Interviewer: What is the target?

Designer: A protein tyrosine phosphatase from Asticcacaulis. The binder is a nanobody.

Interviewer: Here are the starting sequences.

Target: MSPRNILFLCSYNAGRAMVAKGILNAFASPDYRAFAAGDEPEPTPCPEALSVLARHLETVQGVRVKHWSVFTRLGAPKIDVVISLCNNAMGEICPVTLPGRPLTAHWNITDPSMATDAAARRAAFEQVYQELYARITDLIEIPLTKQGKKLEKTINAIGWLNARAA

Starting nanobody: QVQLQESGGGLVQPGGSLRLSCAASGSISRAVFVGWYRQAPGKQREQVATILIRGRLRYADSVKGRFTISRDNAKNTVYLQMNSLKPEDTAVYYCNARFLTGGLGAVDSWGQGTQVTVSS

Co-folded model of the target and the binder:
């Protein structure tokens, strides 16, 4: 059985998306696999995202940030669910069109790089990690038999009703 | 890529016990996930028991209290102790391990499976 492929997406440096990818791939069963992308043509890794992941996952090396369009090419993994982390209330929008009509969800996460002080920025990335950990823990507990619009609604609801992960 | 090989399957009467072993060709101490799945004829493969990151355990409801997963990192081996076996436990049992790659990707290794048959 092929894994459920989840693409996490955010604007520019893809910092939030990288954090989400690392969490899902570290904590989920092989029924799930995560990918991350940004909408910047030549994105670069976010150093603070790498630092928070290293603190929680021991080692983080060789990370490259991909533009979402790589997932539209022949031979790319088929994406079953796209989860946008863009903060719509702050006017951040991540519109993408992928083949295969993936389910879509929005988990608005404030861009932690907006903090100007280094200590505040480190704390903001830690908070993003904790928010994503809780939501991803809920995501991977959804019964694999749930599909289609019911699954899409459930994933979207996680972004609204996010409870602390077990 | 780490290779996995299951052993310990066989024919057993209802109520009996078996211990499955999964030998790895390399270290599994850095695996973020190790586990056992099973597949009966005509059914989808299902999770049986897993060891998640930080040692958290997960069992399928149908096996709780009867099956125990463990691992021995020094021997690069994962075990499944199966007690009080029932005919519905009849399946091919597969071992799995997941590793993080350097790019935050995941690589999954699967064994070839071992048959467990519980006959009345």
């Amino acid at each position: 059985m092929s894994p459920r492929n989840i693409l996490f997406l955010c604007s520019y440096n893809a910092g939030r998306a990288m954090v989400a990818k690392g969490i899902l791939n570290a904590f989920a069963s092989p029924d799930y696999r995560a990918f991350a992308a940004g909408d910047e043509p030549e994105p670069t890794p976010c150093p603070e995202a790498l630092s928070v992941l290293a603190r929680h996952l021991e080692t983080v090396q060789g990370v490259r940030v991909k533009h979402w369009s790589v997932f539209t090419r022949l031979g790319a993994p088929k994406i079953d669910v796209v989860i946008s982390l863009c903060n719509n209330a702050m006017g951040e929008i991540c519109p993408v069109t992928l083949p295969g009509r993936p389910l879509t969800a929005h988990w608005n996460i404030t861009d932690p790089s907006m903090a100007t002080d280094a200590a505040a920025r480190r704390a903001a990335f830690e908070q993003v990690y904790q928010e994503l950990y809780a939501r991803i823990t809920d995501l991977i507990e959804i019964p694999l038999t749930k599909q289609g619009k019911k699954l899409e609604k459930t994933i979207n609801a996680i972004g609204w009703l996010n409870a602390r992960a077990a | 890529q780490v290779q996995l090989q299951e052993s310990g399957g066989g024919l057993v009467q209802p109520g009996g016990s078996l211990r499955l072993s999964c030998a790895a060709s390399g270290s599994i101490s850095r695996a973020v996930f190790v586990g056992w799945y099973r597949q009966a004829p005509g059914k989808q493969r299902e999770q049986v028991a897993t060891i998640l990151i930080r040692g958290r355990l997960r069992y399928a409801d149908s096996v709780k209290g009867r099956f125990t997963i463990s691992r021995d990192n020094a021997k690069n081996t994962v075990y499944l102790q199966m007690n009080s076996l029932k005919p519905e436990d009849t399946a091919v049992y597969y071992c799995n391990a997941r590793f993080l790659t350097g790019g935050l990707g995941a690589v999954d290794s699967w064994g070839q499976g071992t048959q467990v048959t519980v006959s009345s």

Where is the site?

Designer: It centres on a target helix carrying Lys21, Asn25, Ala26 and Phe27, and the following loop through Pro30. Nearby lie Gln61 and Val63 in another loop, and the helical residues Tyr133 and Glu141. Numbering is sequential along each chain, without an antibody scheme. All structures and outcomes here are computed predictions, untested by experiment.

Interviewer: The first round changes the nanobody's Arg98 to His and Asp108 to Arg, both in CDR3. What happens?

Designer: The variant ranks far worse, so the starting design remains the parent sequence. Arg98 hydrogen-bonds to the backbone of target Tyr32, and Asp108 forms a salt bridge with target Arg33. After the edits, no reliable pose emerges. Placing a positive charge opposite Arg33 plausibly hurts, though either edit could be responsible.

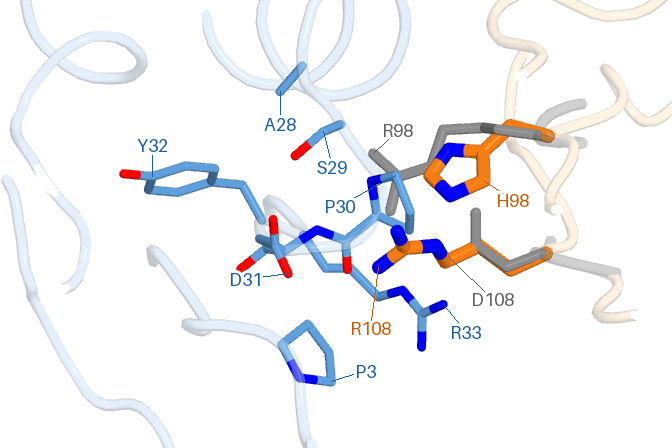
Arg98 to His and Asp108 to Arg, overlaid on the parent's pose near target Tyr32 and Arg33, with old side chains gray, new ones orange and target residues blue. Here and below, any dashes link polar atoms that lie close in one sampled model; the text goes by what most predictions agree on, which may be fewer bonds.

Interviewer: What about Arg56 to Tyr in CDR2, with Gly103 to Ser and Asp108 to Arg in CDR3?

Designer: Predicted affinity is far lower, and the model cannot place the nanobody with confidence. In the parent, Arg56 has no consistent partner, while Gly103's backbone hydrogen-bonds to target Lys21 and Gln61. The repeated charge reversal at 108 is a suspect, but is not tested alone.

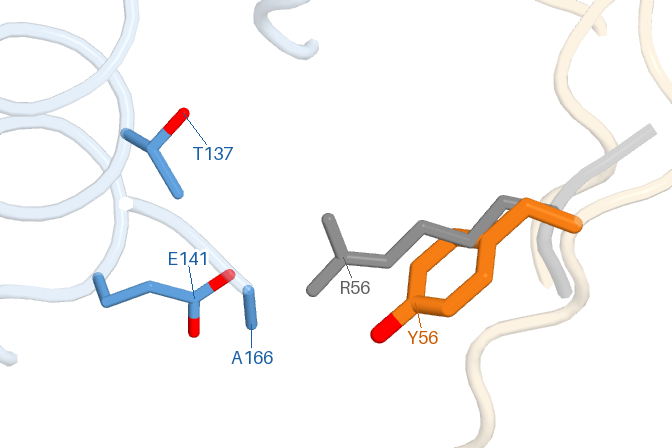
Arg56 to Tyr, overlaid on the parent's pose near target Thr137 and Glu141.

Interviewer: And Phe33 to Gln in CDR1, with Arg54 to Glu in CDR2?

Designer: That pair is predicted to destabilize the complex greatly. Phe33 rests against the target loop from Ala28 to Pro30, while Arg54 only grazes target His56. The variant has no dependable pose, so I cannot apportion the loss.

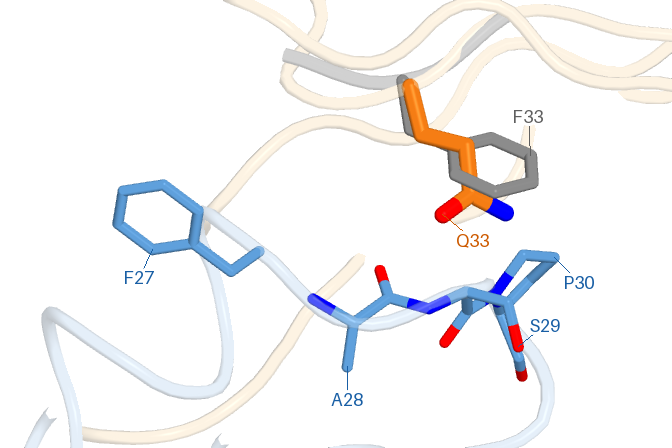
Phe33 to Gln, overlaid on the parent's pose beside target Ala28, Ser29 and Pro30.

Interviewer: How does Gly102 to Arg, in CDR3, fare?

Designer: It ranks far worse, and the parent sequence stands. Gly102 skims the target loop from Gln61 to Val63, and with arginine the placement becomes uncertain. A long, charged side chain may not fit there.

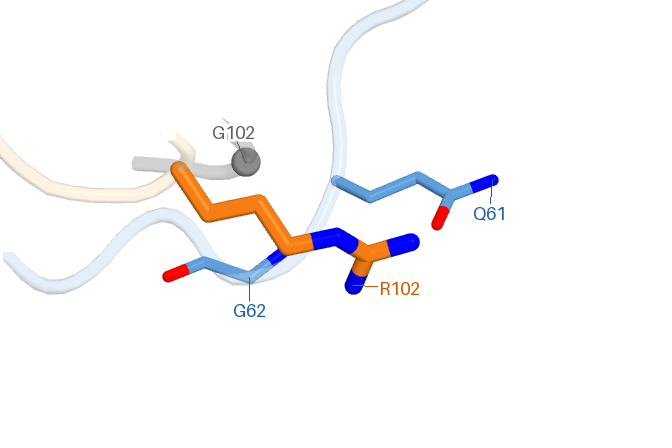
Gly102 to Arg, overlaid on the parent's pose near target Gln61 and Gly62.

Interviewer: Take Leu52 to Tyr and Arg54 to Glu in CDR2, plus Gly102 to Ala.

Designer: The modelled interface improves greatly, and this becomes the parent sequence. Where leucine hardly reaches target Phe27, Tyr52 lies against it and hydrogen-bonds to the Ala28 backbone, combining an aromatic face with a polar tip. Glu54 also meets Phe27, although the nanobody's Ile53 loses it. Ala102, far smaller than arginine, settles against target Gln61. This round alone cannot divide the credit.

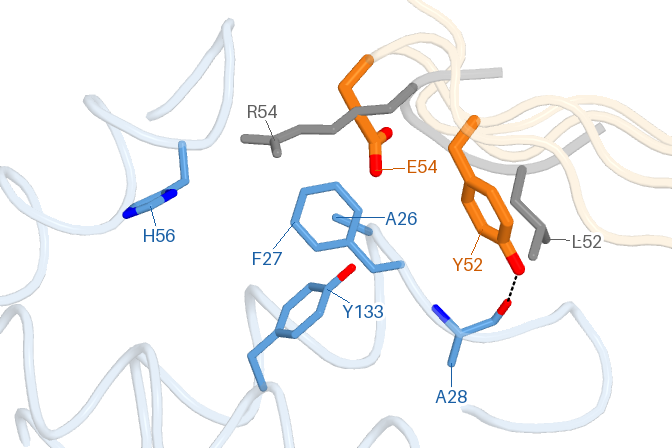
Leu52 to Tyr and Arg54 to Glu, with target Phe27, Ala28 and His56.

Interviewer: What does changing Tyr52 back to Leu do?

Designer: It is predicted to weaken binding sharply, leaving no trustworthy pose. So Glu54 and Ala102 do not suffice, and Tyr52 stays. Its contact with target Phe27, its hydrogen bond, or both probably steady this parent.

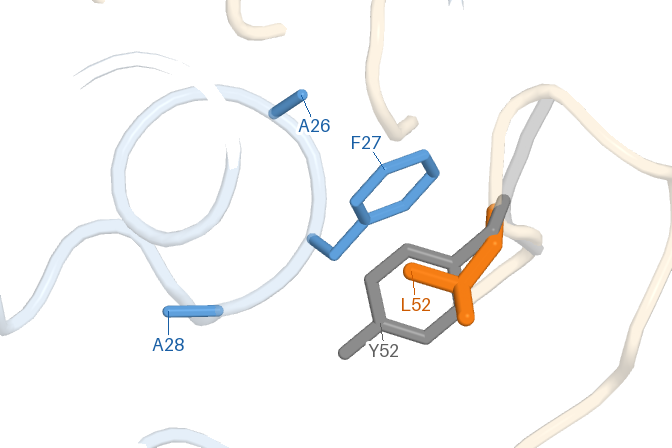
Tyr52 to Leu, overlaid on the parent's pose beside target Phe27 and Ala28.

Interviewer: And Phe33 to Tyr?

Designer: The modelled interface deteriorates severely. Phe33 sits against target Ala26, Ser29 and Pro30, and the tyrosine variant finds no convincing pose. The added hydroxyl may lack room, but that is an inference.

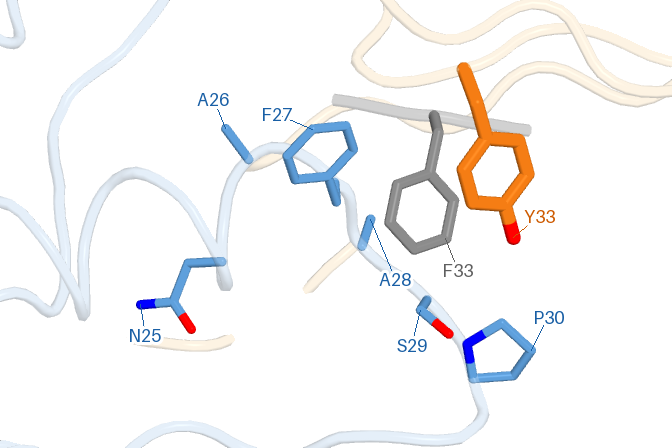
Phe33 to Tyr, beside target Ala26, Ser29 and Pro30.

Interviewer: Consider Val32 to Ile in CDR1, with Tyr52 to Leu and Glu54 to Gln.

Designer: This ranks far worse and is dropped. In the parent, Val32 touches target Ala26, and the other two touch Phe27. The variant's placement is unreliable, but Leu52 does that by itself, so we learn little about its companions.

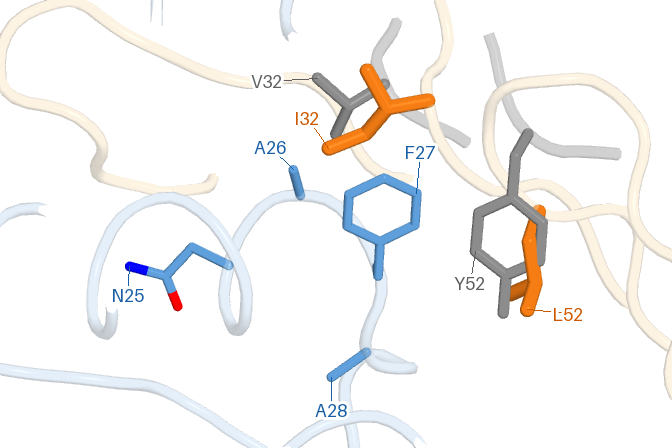
Tyr52 to Leu and Val32 to Ile, near target Ala26 and Phe27.

Interviewer: What comes of Gly103 to Asp?

Designer: Predicted affinity is higher, and the edit joins the parent sequence. Asp103 keeps the backbone hydrogen bond to target Lys21 and adds contact with Val63. Its negative charge may also suit the nearby lysine, although no salt bridge appears.

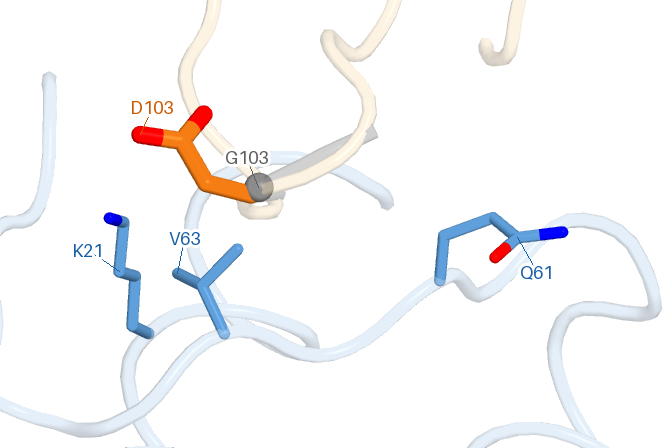
Gly103 to Asp, with target Lys21, Gln61 and Val63.

Interviewer: Further along CDR3, how about Leu104 to Phe with Gly105 to Asp?

Designer: Together they are predicted to destabilize the complex, so neither is carried forward. Leu104 nestles against target Lys21, Gly22 and Val60. Phenylalanine keeps Gly22 and the backbone bond to Asn25, but trades the others for Leu53, Leu57 and Val63. Asp105 forms a salt bridge with Lys21, which glycine only brushes. One edit could be masking the other.

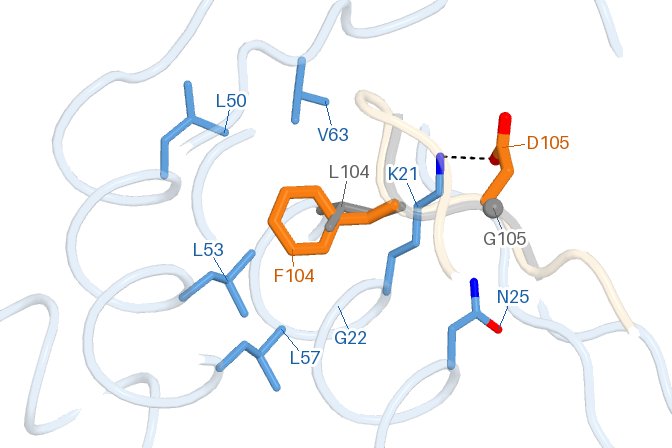
Leu104 to Phe and Gly105 to Asp, with target Lys21, Gly22, Leu53 and Leu57.

Interviewer: And Gly105 to Ala?

Designer: It ranks about the same, and the parent sequence is kept. Like glycine, alanine makes only glancing contact with target Lys21 and Asn25. A methyl group apparently fits but offers these polar residues little.

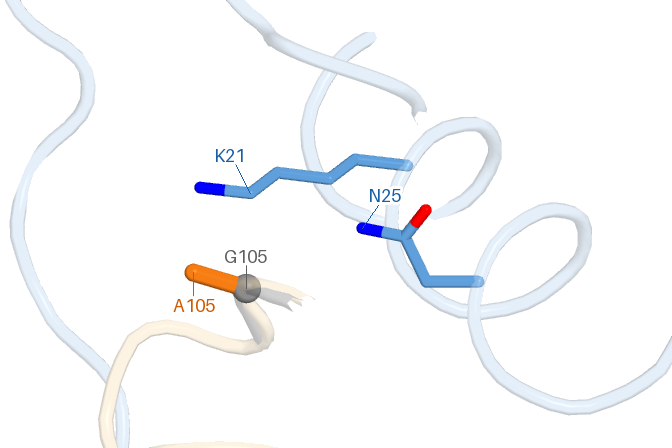
Gly105 to Ala, near target Lys21 and Asn25.

Interviewer: What of Arg30 to Thr in CDR1, Arg56 to Ile and Leu104 to Asn?

Designer: Predicted affinity falls, and the set is discarded. Position 30 loses only faint contact with target Glu58 and Thr59. Arg56, which in this parent hydrogen-bonds to target Tyr133, gives way to a residue with no stable partner. Asn104 retains Val60 and the backbone bond to Asn25, but leaves Lys21 and Gly22. A polar amide may suit that largely hydrophobic pocket poorly, though the edits are not separated.

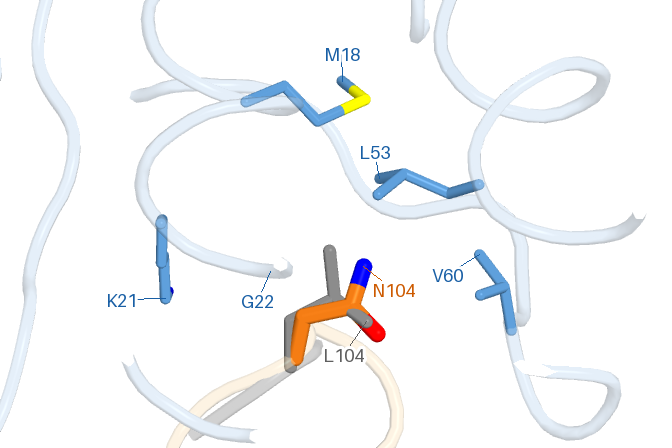
Leu104 to Asn, among target Met18, Lys21, Gly22, Leu53 and Val60.

Interviewer: How does Leu104 to Phe do by itself?

Designer: It ranks worse, so leucine stays. The ring again reaches target Leu53, Leu57 and Val63 at the expense of Lys21 and Val60. I infer that shape matters here as well as hydrophobicity. Phenylalanine could therefore account for the earlier loss alongside Asp105.

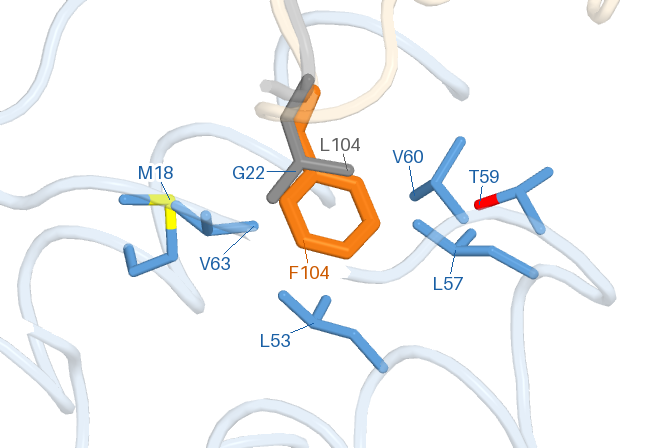
Leu104 to Phe, among target Gly22, Leu53, Leu57, Val60 and Val63.

Interviewer: What happens with Tyr52 to Arg and Asp103 to Lys?

Designer: They are predicted to weaken binding drastically, and no credible pose remains. The pair removes the aromatic ring beside target Phe27 and puts a positive charge near target Lys21. Either could be costly.

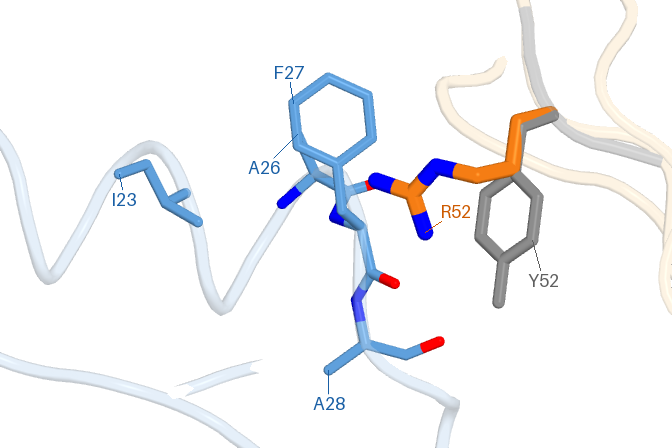
Tyr52 to Arg, overlaid on the parent's pose near target Ala26, Phe27 and Ala28.

Interviewer: And Phe33 to Gln together with Gly105 to Asp?

Designer: The modelled interface improves, giving a new parent sequence. Gln33 exchanges the ring's packing for hydrogen bonds to the target backbone at Ala26 and Ala28, and Asp105 pairs with target Lys21. CDR2 adjusts too: Tyr52 loses its backbone bonds, Ile53 meets target Phe27 and Leu57, and Glu54 hydrogen-bonds to Tyr133. Neither edit is isolated, but both appear in earlier losing variants, so their surroundings seem to matter.

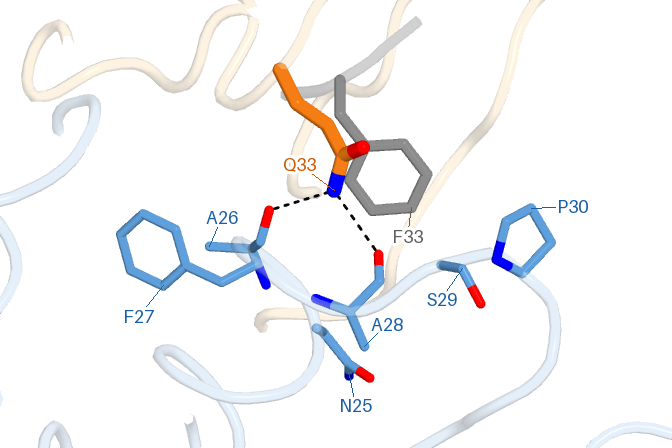
Phe33 to Gln, beside target Ala26, Phe27 and Ala28.

Interviewer: How about Tyr52 to Met and Ile53 to Met, with Leu100 to Val in CDR3?

Designer: That combination ranks worse and is set aside. Met52 still touches target Phe27, and Val100 keeps leucine's contacts with Asn25 and Ala26. Met53, however, holds Leu57 while losing Phe27 and Glu58, and the nanobody's Glu54 and Arg56 both release Tyr133. Despite new polar contacts elsewhere, the flexible methionines may position CDR2 less well.

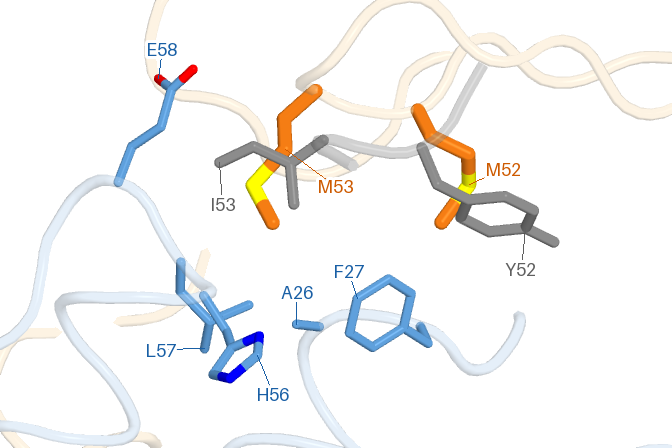
Ile53 to Met and Tyr52 to Met, near target Phe27, Leu57 and Glu58.

Interviewer: And Arg56 to Ile alone?

Designer: Predicted affinity is lower, so arginine stays. Isoleucine cannot hydrogen-bond to target Tyr133 and scarcely reaches it. Neighbouring Glu54 also loses Tyr133 and Phe27, which suggests that Arg56 supports a small polar network.

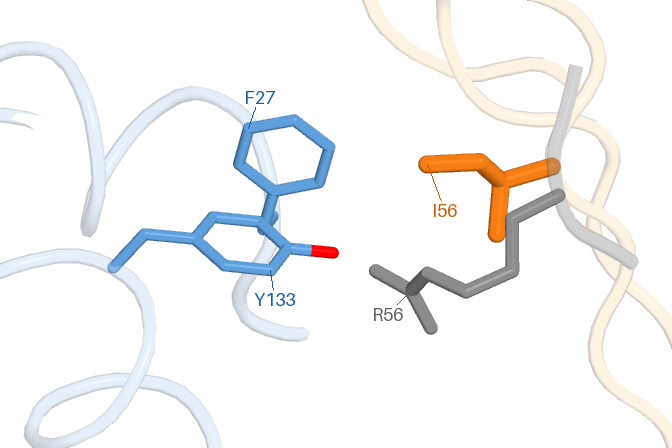
Arg56 to Ile, near target Phe27 and Tyr133.

Interviewer: Which design comes out best overall?

Designer: The one carrying Phe33 to Gln, Leu52 to Tyr, Arg54 to Glu, Gly102 to Ala, Gly103 to Asp and Gly105 to Asp. It ranks far better than the start, with a confidently predicted interface.

Final nanobody: QVQLQESGGGLVQPGGSLRLSCAASGSISRAVQVGWYRQAPGKQREQVATIYIEGRLRYADSVKGRFTISRDNAKNTVYLQMNSLKPEDTAVYYCNARFLTADLDAVDSWGQGTQVTVSS

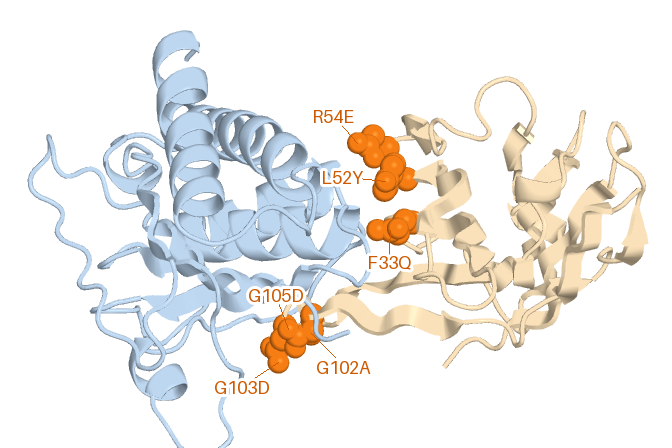
The whole final complex, with the target pale blue, the nanobody pale orange and the side chains that differ from the start as orange spheres.

Interviewer: What does this target want from a binder?

Designer: Around target Phe27, the predictions favor an aromatic tyrosine at nanobody position 52, supported by Ile53. Beside it they favor polar partners for Tyr133, supplied by Glu54 and Arg56, while Arg58 pairs with target Glu141. Gln33 suits the exposed backbone at target Ala26 and Ala28, at least in this setting, and Arg98 also bonds to the backbone there.

In CDR3, they favor a small residue at 102, leucine at 104 in the pocket by target Gly22 and Leu53, and aspartates at 103 and 105 near Lys21. The clearest individual evidence supports Tyr52, Arg56, Asp103 and Leu104.

The predictions argue against tyrosine at 33, leucine at 52, isoleucine at 56, arginine at 102 and phenylalanine at 104. Positive charges at 103 and 108 also look best avoided, though they appear only alongside other edits.